Antibody replacements against a DUF5678 domain

The binder covers a patch of a DUF5678 domain-containing protein from Chloroflexota, where an acidic loop runs into a helix carrying both acidic and hydrophobic side chains, with strands and further loops alongside. The binder is an antibody Fv. Every structure and outcome here comes from computed predictions of the interface, and no affinity has been measured.

Target sequence: MPATLDENIAAYEKMKAYLEAEHFGKWALFYDEEFIDSYDEFEDAGYEAIKRFGLGPYHIRQVGVKRVIRLPFVVE

Starting antibody: VH: EVQLVESGGGLVQPGGSLRLSCAASGFTSDLAITHWVRQAPGKGLEWVAKIPPVFGLIYYADSVKGRFTISADTSKNTAYLQMNSLRAEDTAVYYCSRQFYDPSGKKRFYWGQGTLVTVSS VL: DIQMTQSPSSLSASVGDRVTITCRASQDIFVSLAWYQQKPGKAPKLLIYSASKLQSGVPSRFSGSRSGTDFTLTISSLQPEDFATYYCQQRAFTYPYTFGQGTKVEIK

Backbone model:
């Protein structure tokens, strides 16, 4: 069973300082509590998530941006 | 190779409606992002609406909110722009544009050649 | 909404010249900016996406760069076929897209 969305969010929070230093403004992808990579655009992260992991849940977030948005995720 | 063909343009009276279609031939993806851009005669480009592959994040230009609706039918490789309550300022060539990753993992961007909408009494 | 201020509105240059066109975003859009070329009667053609990434099939004389909210399209050696109007477009995922006003490039 892959990590839950909340577990992936917690993994992001543990790495937050590193991500903000090295990946600010990029879209970070988390799956199974691991940082996979960061991407220039949301859809780049989304493409990689679906290609590699198919089914979610994943966590995709823009690093360092405080604006809270609700992102629907496709699980297929 | 992918081609996008817009259709549904024409002459319509103010307050009327039109439905534009953007049909794709060739490969595309359920993850494609489609957007509509218009250009009034002699003017610059104006973005109109987008529909990303993730529903619930559809956006419209303020000038068309409440009047235009973007949608997609993935089974037909076609996107639509329903235009209601049309005004003279909606007169333009309407382009569709689509972006997606092809099977080789390359990010692709395509544009149609446009369809003319004229709103005139 | 995010406003894009594009300059200059027009320019004239000779074949071989280095040409620069700028866009300034009213808010931080990070790298979410594209550059397009449009010739009369034709659909726009994408040149640069994500601020600096060259689209497949576009000549290497085109390049894009970013400094904060300022974005630059550079044509390193202008060619006769580069006569066109150029537009920037911000493409930030969580915002409506917006275009700059355009820059007409005329070849002397």
């Amino acid at each position: 069973m892959p990590a839950t969305l909340d577990e992936n969010i917690a993994a992001y929070e543990k790495m937050k300082a590193y991500l903000e230093a090295e990946h600010f403004g990029k879209w970070a992808l988390f799956y199974d509590e691991e940082f996979i990579d960061s991407y220039d655009e949301f859809e780049d992260a989304g493409y990689e998530a679906i290609k590699r992991f198919g089914l979610g849940p994943y966590h995709i977030r823009q690093v360092g941006v405080k604006r809270v948005i609700r992102l629907p995720f496709v699980v297929e | 190779e992918v081609q996008l063909v817009e259709s549904g343009g024409g002459l319509v009276q103010p307050g009327g409606s039109l439905r534009l279609s953007c049909a794709a031939s060739g490969f595309t993806s359920d993850l494609a992002i489609t957007h509509w851009v218009r250009q009034a005669p002699g003017k610059g480009l104006e973005w109109v609406a987008k529909i990303p592959p993730v529903f619930g994040l559809i956006y419209y230009a303020d000038s068309v909110k409440g009047r235009f609706t973007i949608s997609a039918d993935t089974s037909k490789n076609t996107a639509y722009l329903q235009m209601n309550s049309l005004r003279a300022e909606d007169t333009a060539v309407y382009y569709c544009s689509r972006q997606f990753y092809d099977p080789s993992g390359k990010k692709r961007f395509y544009w149609g050649q446009g369809t003319l909408v004229t709103v005139s009494s | 909404d995010i406003q894009m201020t594009q300059s200059p509105s027009s320019l004239s240059a000779s074949v071989g010249d280095r040409v620069t066109i700028t866009c300034r975003a009213s808010q931080d859009i990070f790298v979410s900016l594209a550059w397009y070329q449009q010739k009369p009667g034709k659909a726009p053609k994408l040149l640069i996406y994500s601020a600096s990434k060259l689209q497949s099939g576009v000549p290497s004389r085109f390049s894009g760069s970013r400094s904060g909210t300022d974005f630059t399209l550079t044509i390193s050696s202008l060619q006769p076929e580069d006569f066109a109007t150029y537009y920037c477009q911000q493409r930030a995922f969580t915002y409506p897209y917006t275009f700059g006003q355009g820059t007409k490039v005329e070849i002397k």

Numbering runs sequentially along each chain, without an antibody numbering scheme. Antibody residues are marked heavy-chain or light-chain, and unmarked residues belong to the target.

In the starting model, heavy-chain L31 lies against Y47 and I50 on the helix, and heavy-chain I33 against E43. Heavy-chain Y101 and K107 both engage D44. Light-chain S32, S50 and K53 meet D40 and E41 in the acidic loop, while light-chain F30 and F93 cover neighbouring, less polar surface. Each design is made from and compared with the best so far, called the reference, which is initially this antibody.

Design 1. Heavy-chain G105V comes out far behind in the prediction. The glycine, in CDR-H3, only grazes Y47, and with valine there is no reliable pose from which to read new contacts. Glycine permits backbone angles and tight spaces that a branched side chain does not, so the loop may need it for its shape, though the contacts cannot establish this.

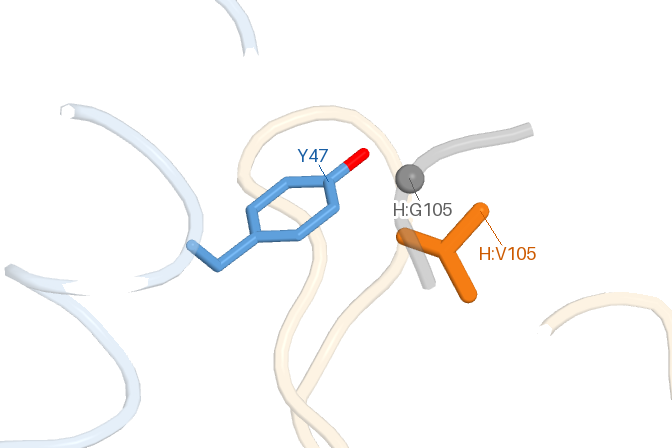
Heavy-chain G105V near target Y47, with the variant laid onto the earlier pose, the old side chain in gray, the new in orange and target residues in blue. Dashes in these pictures mark polar contacts in a single prediction; the text counts only contacts that most of the models share.

Design 2. Heavy-chain Q99R gives a poorer predicted binder. The CDR-H3 glutamine makes only slight contact with E43, whereas arginine lies against E41 and forms a salt bridge with D44. That looks like a good match to an acidic surface, so the contacts do not explain the loss. One possibility is that the cost of burying a long, charged side chain outweighs a salt bridge to an aspartate that already has partners.

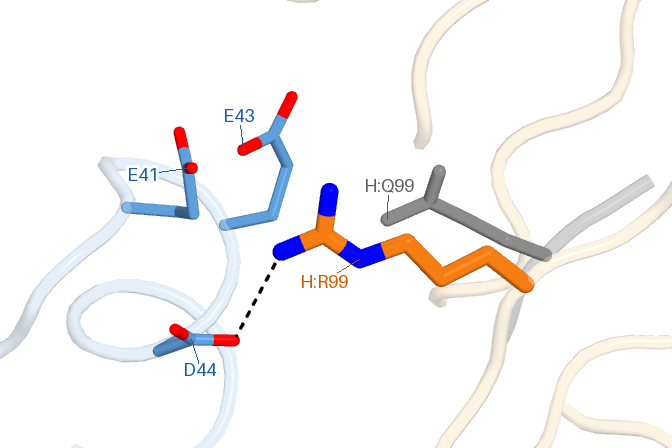
Heavy-chain Q99R with target E41, E43 and D44.

Design 3. With light-chain S50D, the design falls behind in the prediction. The CDR-L2 serine rests against D40 and hydrogen-bonds to E41. Aspartate finds a salt bridge with K26 but brings its negative charge close to D40, and the pose shifts. Heavy-chain I33, K50 and P52 pick up contacts with E41 or E43, while heavy-chain L31 leaves I50 and heavy-chain Y101 loses its hold on Y47 and its hydrogen bond to D44. Repulsion at the acidic loop plausibly disturbs the fit as far away as the helix.

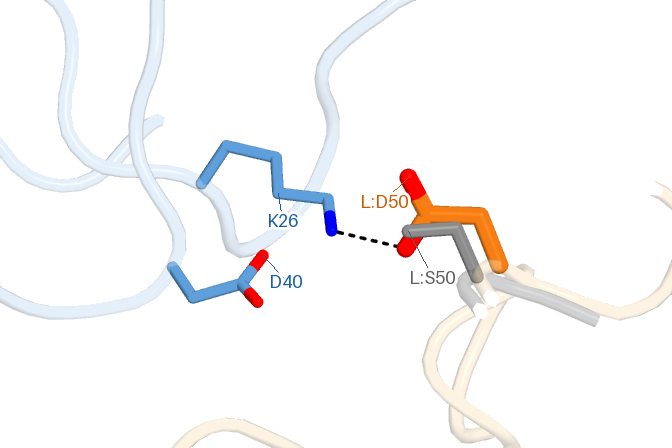
Light-chain S50D with target K26 and D40, the old binder laid onto the new pose.

Design 4. Heavy-chain F55Y together with heavy-chain Q99E makes a much poorer predicted binder. In the reference, the CDR-H2 phenylalanine brushes P72 and the glutamine brushes E43. The variant cannot be placed with confidence. A glutamate beside E43 and D44 is a natural suspect, but the added tyrosine hydroxyl could also be costly, and the two are not separated.

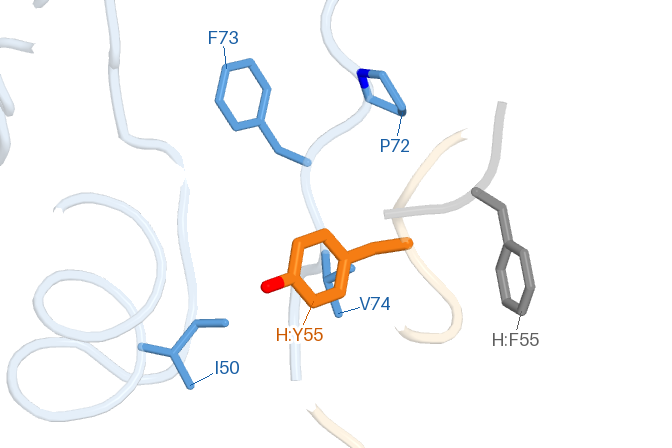
Heavy-chain F55Y with target I50, P72, F73 and V74, the variant laid onto the earlier pose.

Design 5. The pair heavy-chain V54P and heavy-chain L57I ends up far behind in the prediction. Both sit in CDR-H2 at the margin of the interface, the valine just reaching P72 and the leucine just reaching R70 and L71. No dependable pose emerges. With so little direct contact to lose, a change in loop shape is a reasonable guess: proline restricts the backbone, and isoleucine branches closer to it than leucine does.

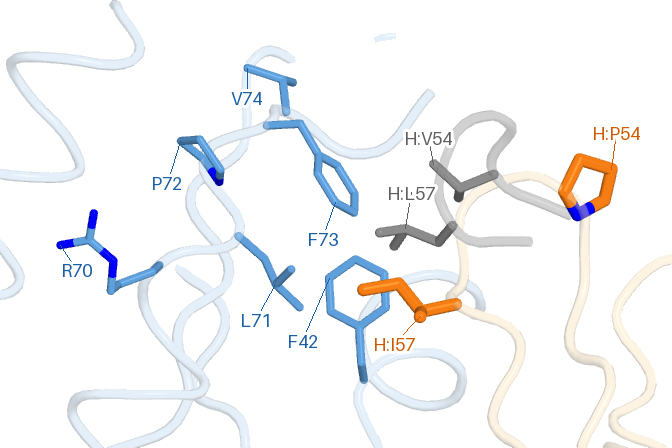
Heavy-chain L57I and V54P with target F42, R70, L71, P72, F73 and V74.

Design 6. Combining heavy-chain K107N with light-chain K53R yields a far poorer predicted binder. The heavy-chain lysine forms a salt bridge with D44 and the light-chain lysine one with D40. Asparagine is shorter and neutral, while arginine keeps the charge in a different shape. Disturbing both ion pairs may be too much, but the model settles on no trustworthy arrangement, and neither replacement can be blamed alone.

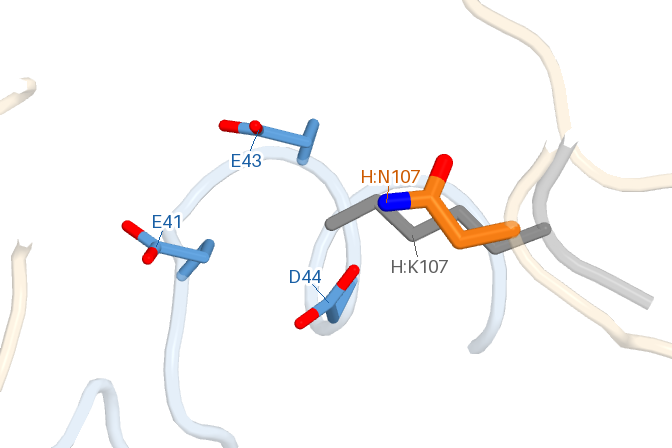
Heavy-chain K107N with target E41, E43 and D44, the variant laid onto the earlier pose.

Design 7. Heavy-chain Y101A with heavy-chain K107R comes out well behind in the prediction, by a large margin. The tyrosine lies against D44 and Y47 and hydrogen-bonds to D44, which also pairs with the lysine. Alanine offers neither ring nor hydroxyl, and arginine alters the geometry of the charged partner. The pose becomes uncertain, perhaps because both CDR-H3 links to D44 change at once.

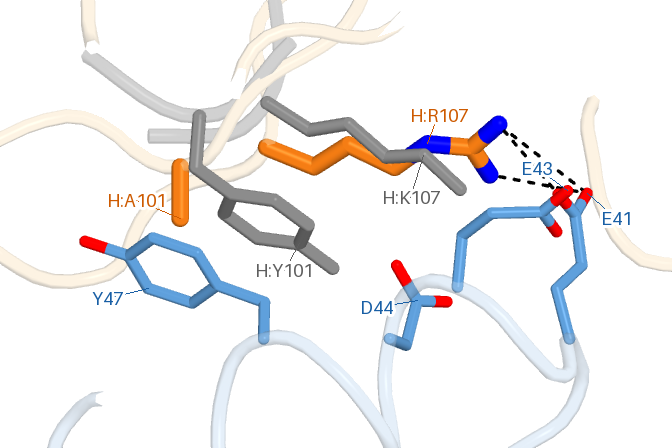
Heavy-chain K107R and Y101A with target E41, E43, D44 and Y47.

Design 8. Heavy-chain L57V is about level with the reference in the prediction. Leucine skims R70 and L71, valine skims only R70, and heavy-chain K107 gains a contact with E43. This marginal position evidently tolerates a smaller, branched side chain, which hints that the proline was the greater problem in design 5. The replacement is not kept.

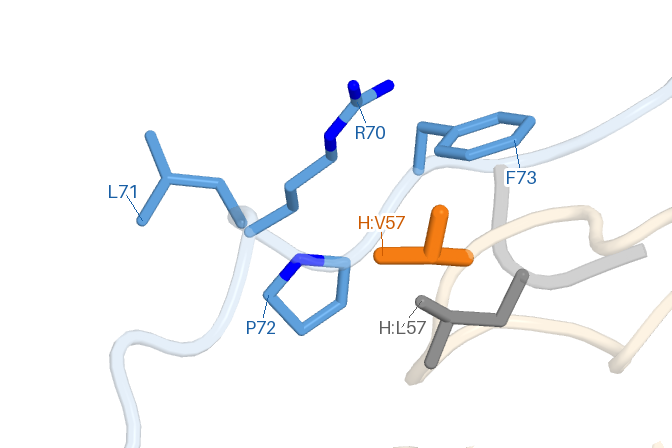
Heavy-chain L57V with target R70, L71, P72 and F73.

Design 9. Heavy-chain Y101I is a poorer predicted binder. Isoleucine still lies against Y47, but the tyrosine's packing and hydrogen bond with D44 are gone. Hydrophobic bulk alone seems insufficient here, where tyrosine can serve an aromatic neighbour with its ring and an acidic one with its hydroxyl.

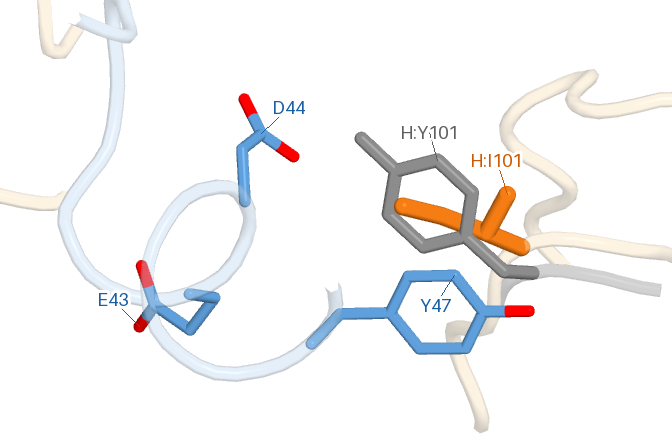
Heavy-chain Y101I with target E43, D44 and Y47.

Design 10. Light-chain K53R, this time alone, trails the reference in the prediction. The lysine's salt bridge with D40 disappears, the pose shifts, and the arginine ends up near the positively charged K26. Conserving charge does not conserve the interaction, probably because the larger group is harder to position between an acidic and a basic neighbour. This replacement may account for part of the loss in design 6.

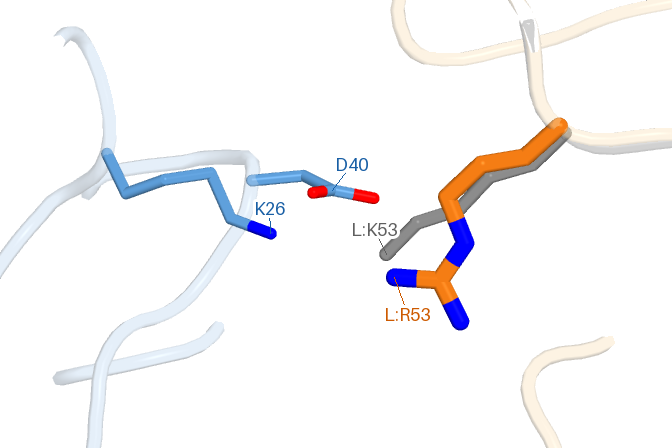
Light-chain K53R with target K26 and D40, the old binder laid onto the new pose.

Design 11. Light-chain F93V leaves predicted binding essentially unchanged. In CDR-L3, valine lies against W27 and F42 just as phenylalanine does, and heavy-chain F55 gains a contact with F73. This aromatic patch appears to accept a nonpolar partner without requiring a ring. The reference keeps its phenylalanine.

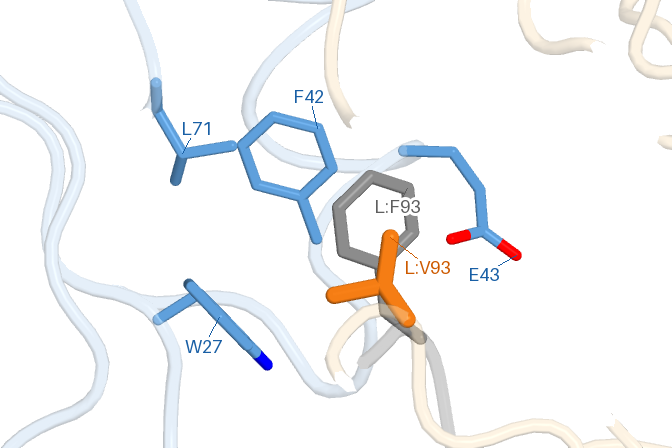
Light-chain F93V with target W27, F42, E43 and L71.

Design 12. Heavy-chain Y101L plus heavy-chain D102F drops far behind in the prediction. Leucine contacts E43 and Y47 but cannot make the tyrosine's hydrogen bond to D44. The aspartate only grazes Y47, and the phenylalanine replacing it only grazes D44. As the pose shifts, light-chain R91 gains a salt bridge with E41, but light-chain S32 loses its hydrogen bond there and heavy-chain L31 leaves I50. The result fits the earlier losses on removing the tyrosine, although the second replacement may contribute.

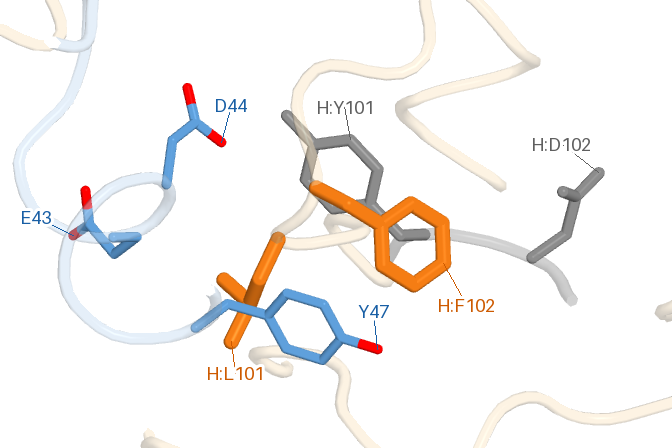
Heavy-chain Y101L and D102F with target E43, D44 and Y47, the old binder laid onto the new pose.

Design 13. Light-chain A92S comes out ahead in the prediction. The CDR-L3 alanine has no consistent target contact, whereas the serine residue makes a backbone hydrogen bond with R67. Its neighbour, light-chain F93, gains both a backbone hydrogen bond and packing with the same arginine. Since these bonds involve backbone, serine may act by adjusting how the loop sits. This design becomes the reference.

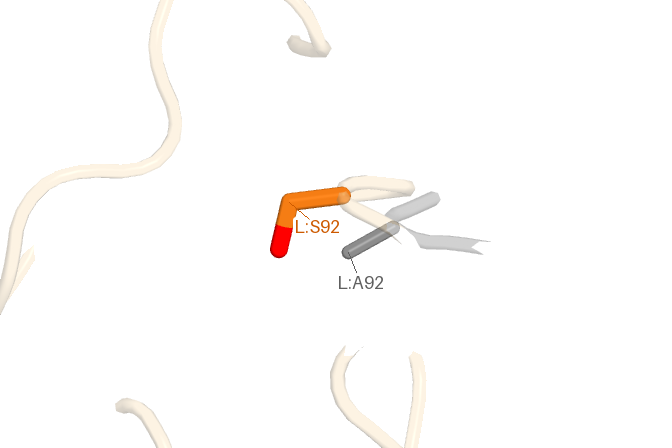
Light-chain A92S, with no target residue close enough to be drawn.

Design 14. Heavy-chain Y59H with heavy-chain Q99L gives a better predicted binder. Neither tyrosine nor histidine at the CDR-H2 position contacts the target consistently. Leucine, however, packs against E43, which glutamine scarcely reached. Heavy-chain Y101 trades its packing on D44 for packing on E43 and gains hydrogen bonds to the backbone of both. A neutral side chain against the glutamate's nonpolar stem may suit this spot better than the charged ones tried earlier, but no design isolates the leucine. Both replacements are carried forward.

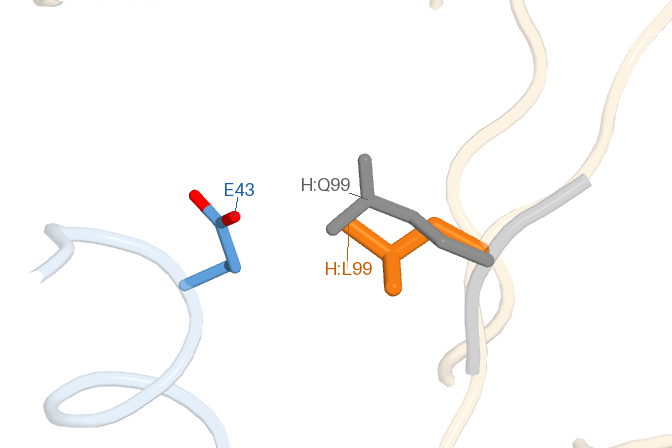
Heavy-chain Q99L with target E43.

Design 15. Heavy-chain P52W moves ahead of the reference in the prediction. The CDR-H2 proline has no lasting contact with the target. Tryptophan spreads across F42, E43 and G46, and heavy-chain L57 now reaches F42 as well. Because G46 has no side chain, it plausibly leaves a shallow space on the helix that a broad ring can fill. The tryptophan is kept.

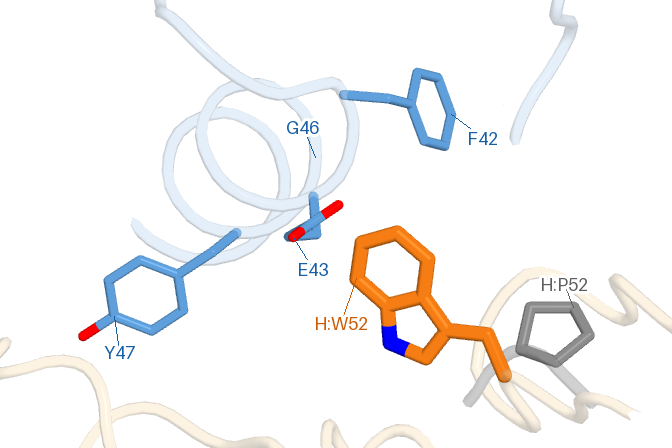
Heavy-chain P52W with target F42, E43, G46 and Y47.

The best design overall is design 15, which carries heavy-chain P52W, Y59H and Q99L and light-chain A92S. It is a far better predicted binder than the starting antibody, and its interface is modelled with confidence.

Final antibody: VH: EVQLVESGGGLVQPGGSLRLSCAASGFTSDLAITHWVRQAPGKGLEWVAKIWPVFGLIHYADSVKGRFTISADTSKNTAYLQMNSLRAEDTAVYYCSRLFYDPSGKKRFYWGQGTLVTVSS VL: DIQMTQSPSSLSASVGDRVTITCRASQDIFVSLAWYQQKPGKAPKLLIYSASKLQSGVPSRFSGSRSGTDFTLTISSLQPEDFATYYCQQRSFTYPYTFGQGTKVEIK

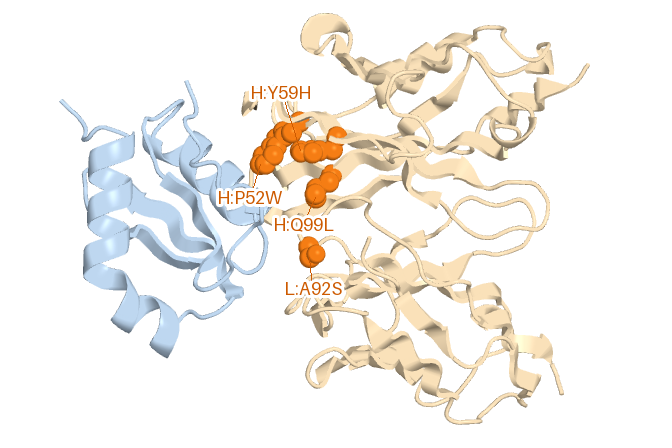
The whole final complex, with the target in pale blue, the binder in pale orange and the side chains that differ from the start as orange spheres.

For this target, the predictions favor broad nonpolar cover of the helix. In the final model, heavy-chain W52 and L57 meet F42, heavy-chain I33 and L99 meet E43, heavy-chain L31 covers Y47 and I50, and heavy-chain F55 spans G46, I50, Y58 and V75. Light-chain F30 covers F24, G25, Q62 and V65. Light-chain position 93 can be phenylalanine or valine against W27 and F42. Serine is favored at light-chain 92, although the backbone bonds to R67 seen in design 13 are not evident in the final model.

The acidic residues appear to want precisely placed partners: tyrosine at heavy-chain 101 and lysine at heavy-chain 107 for E43 and D44, lysine at light-chain 53 for D40, and serines at light-chain 32 and 50 for E41. The predictions argue against negative charge beside D40, arginine at heavy-chain 99 or light-chain 53, an aliphatic side chain at heavy-chain 101, and valine in place of heavy-chain G105. They favor keeping the existing polar pairs and adding close packing around them.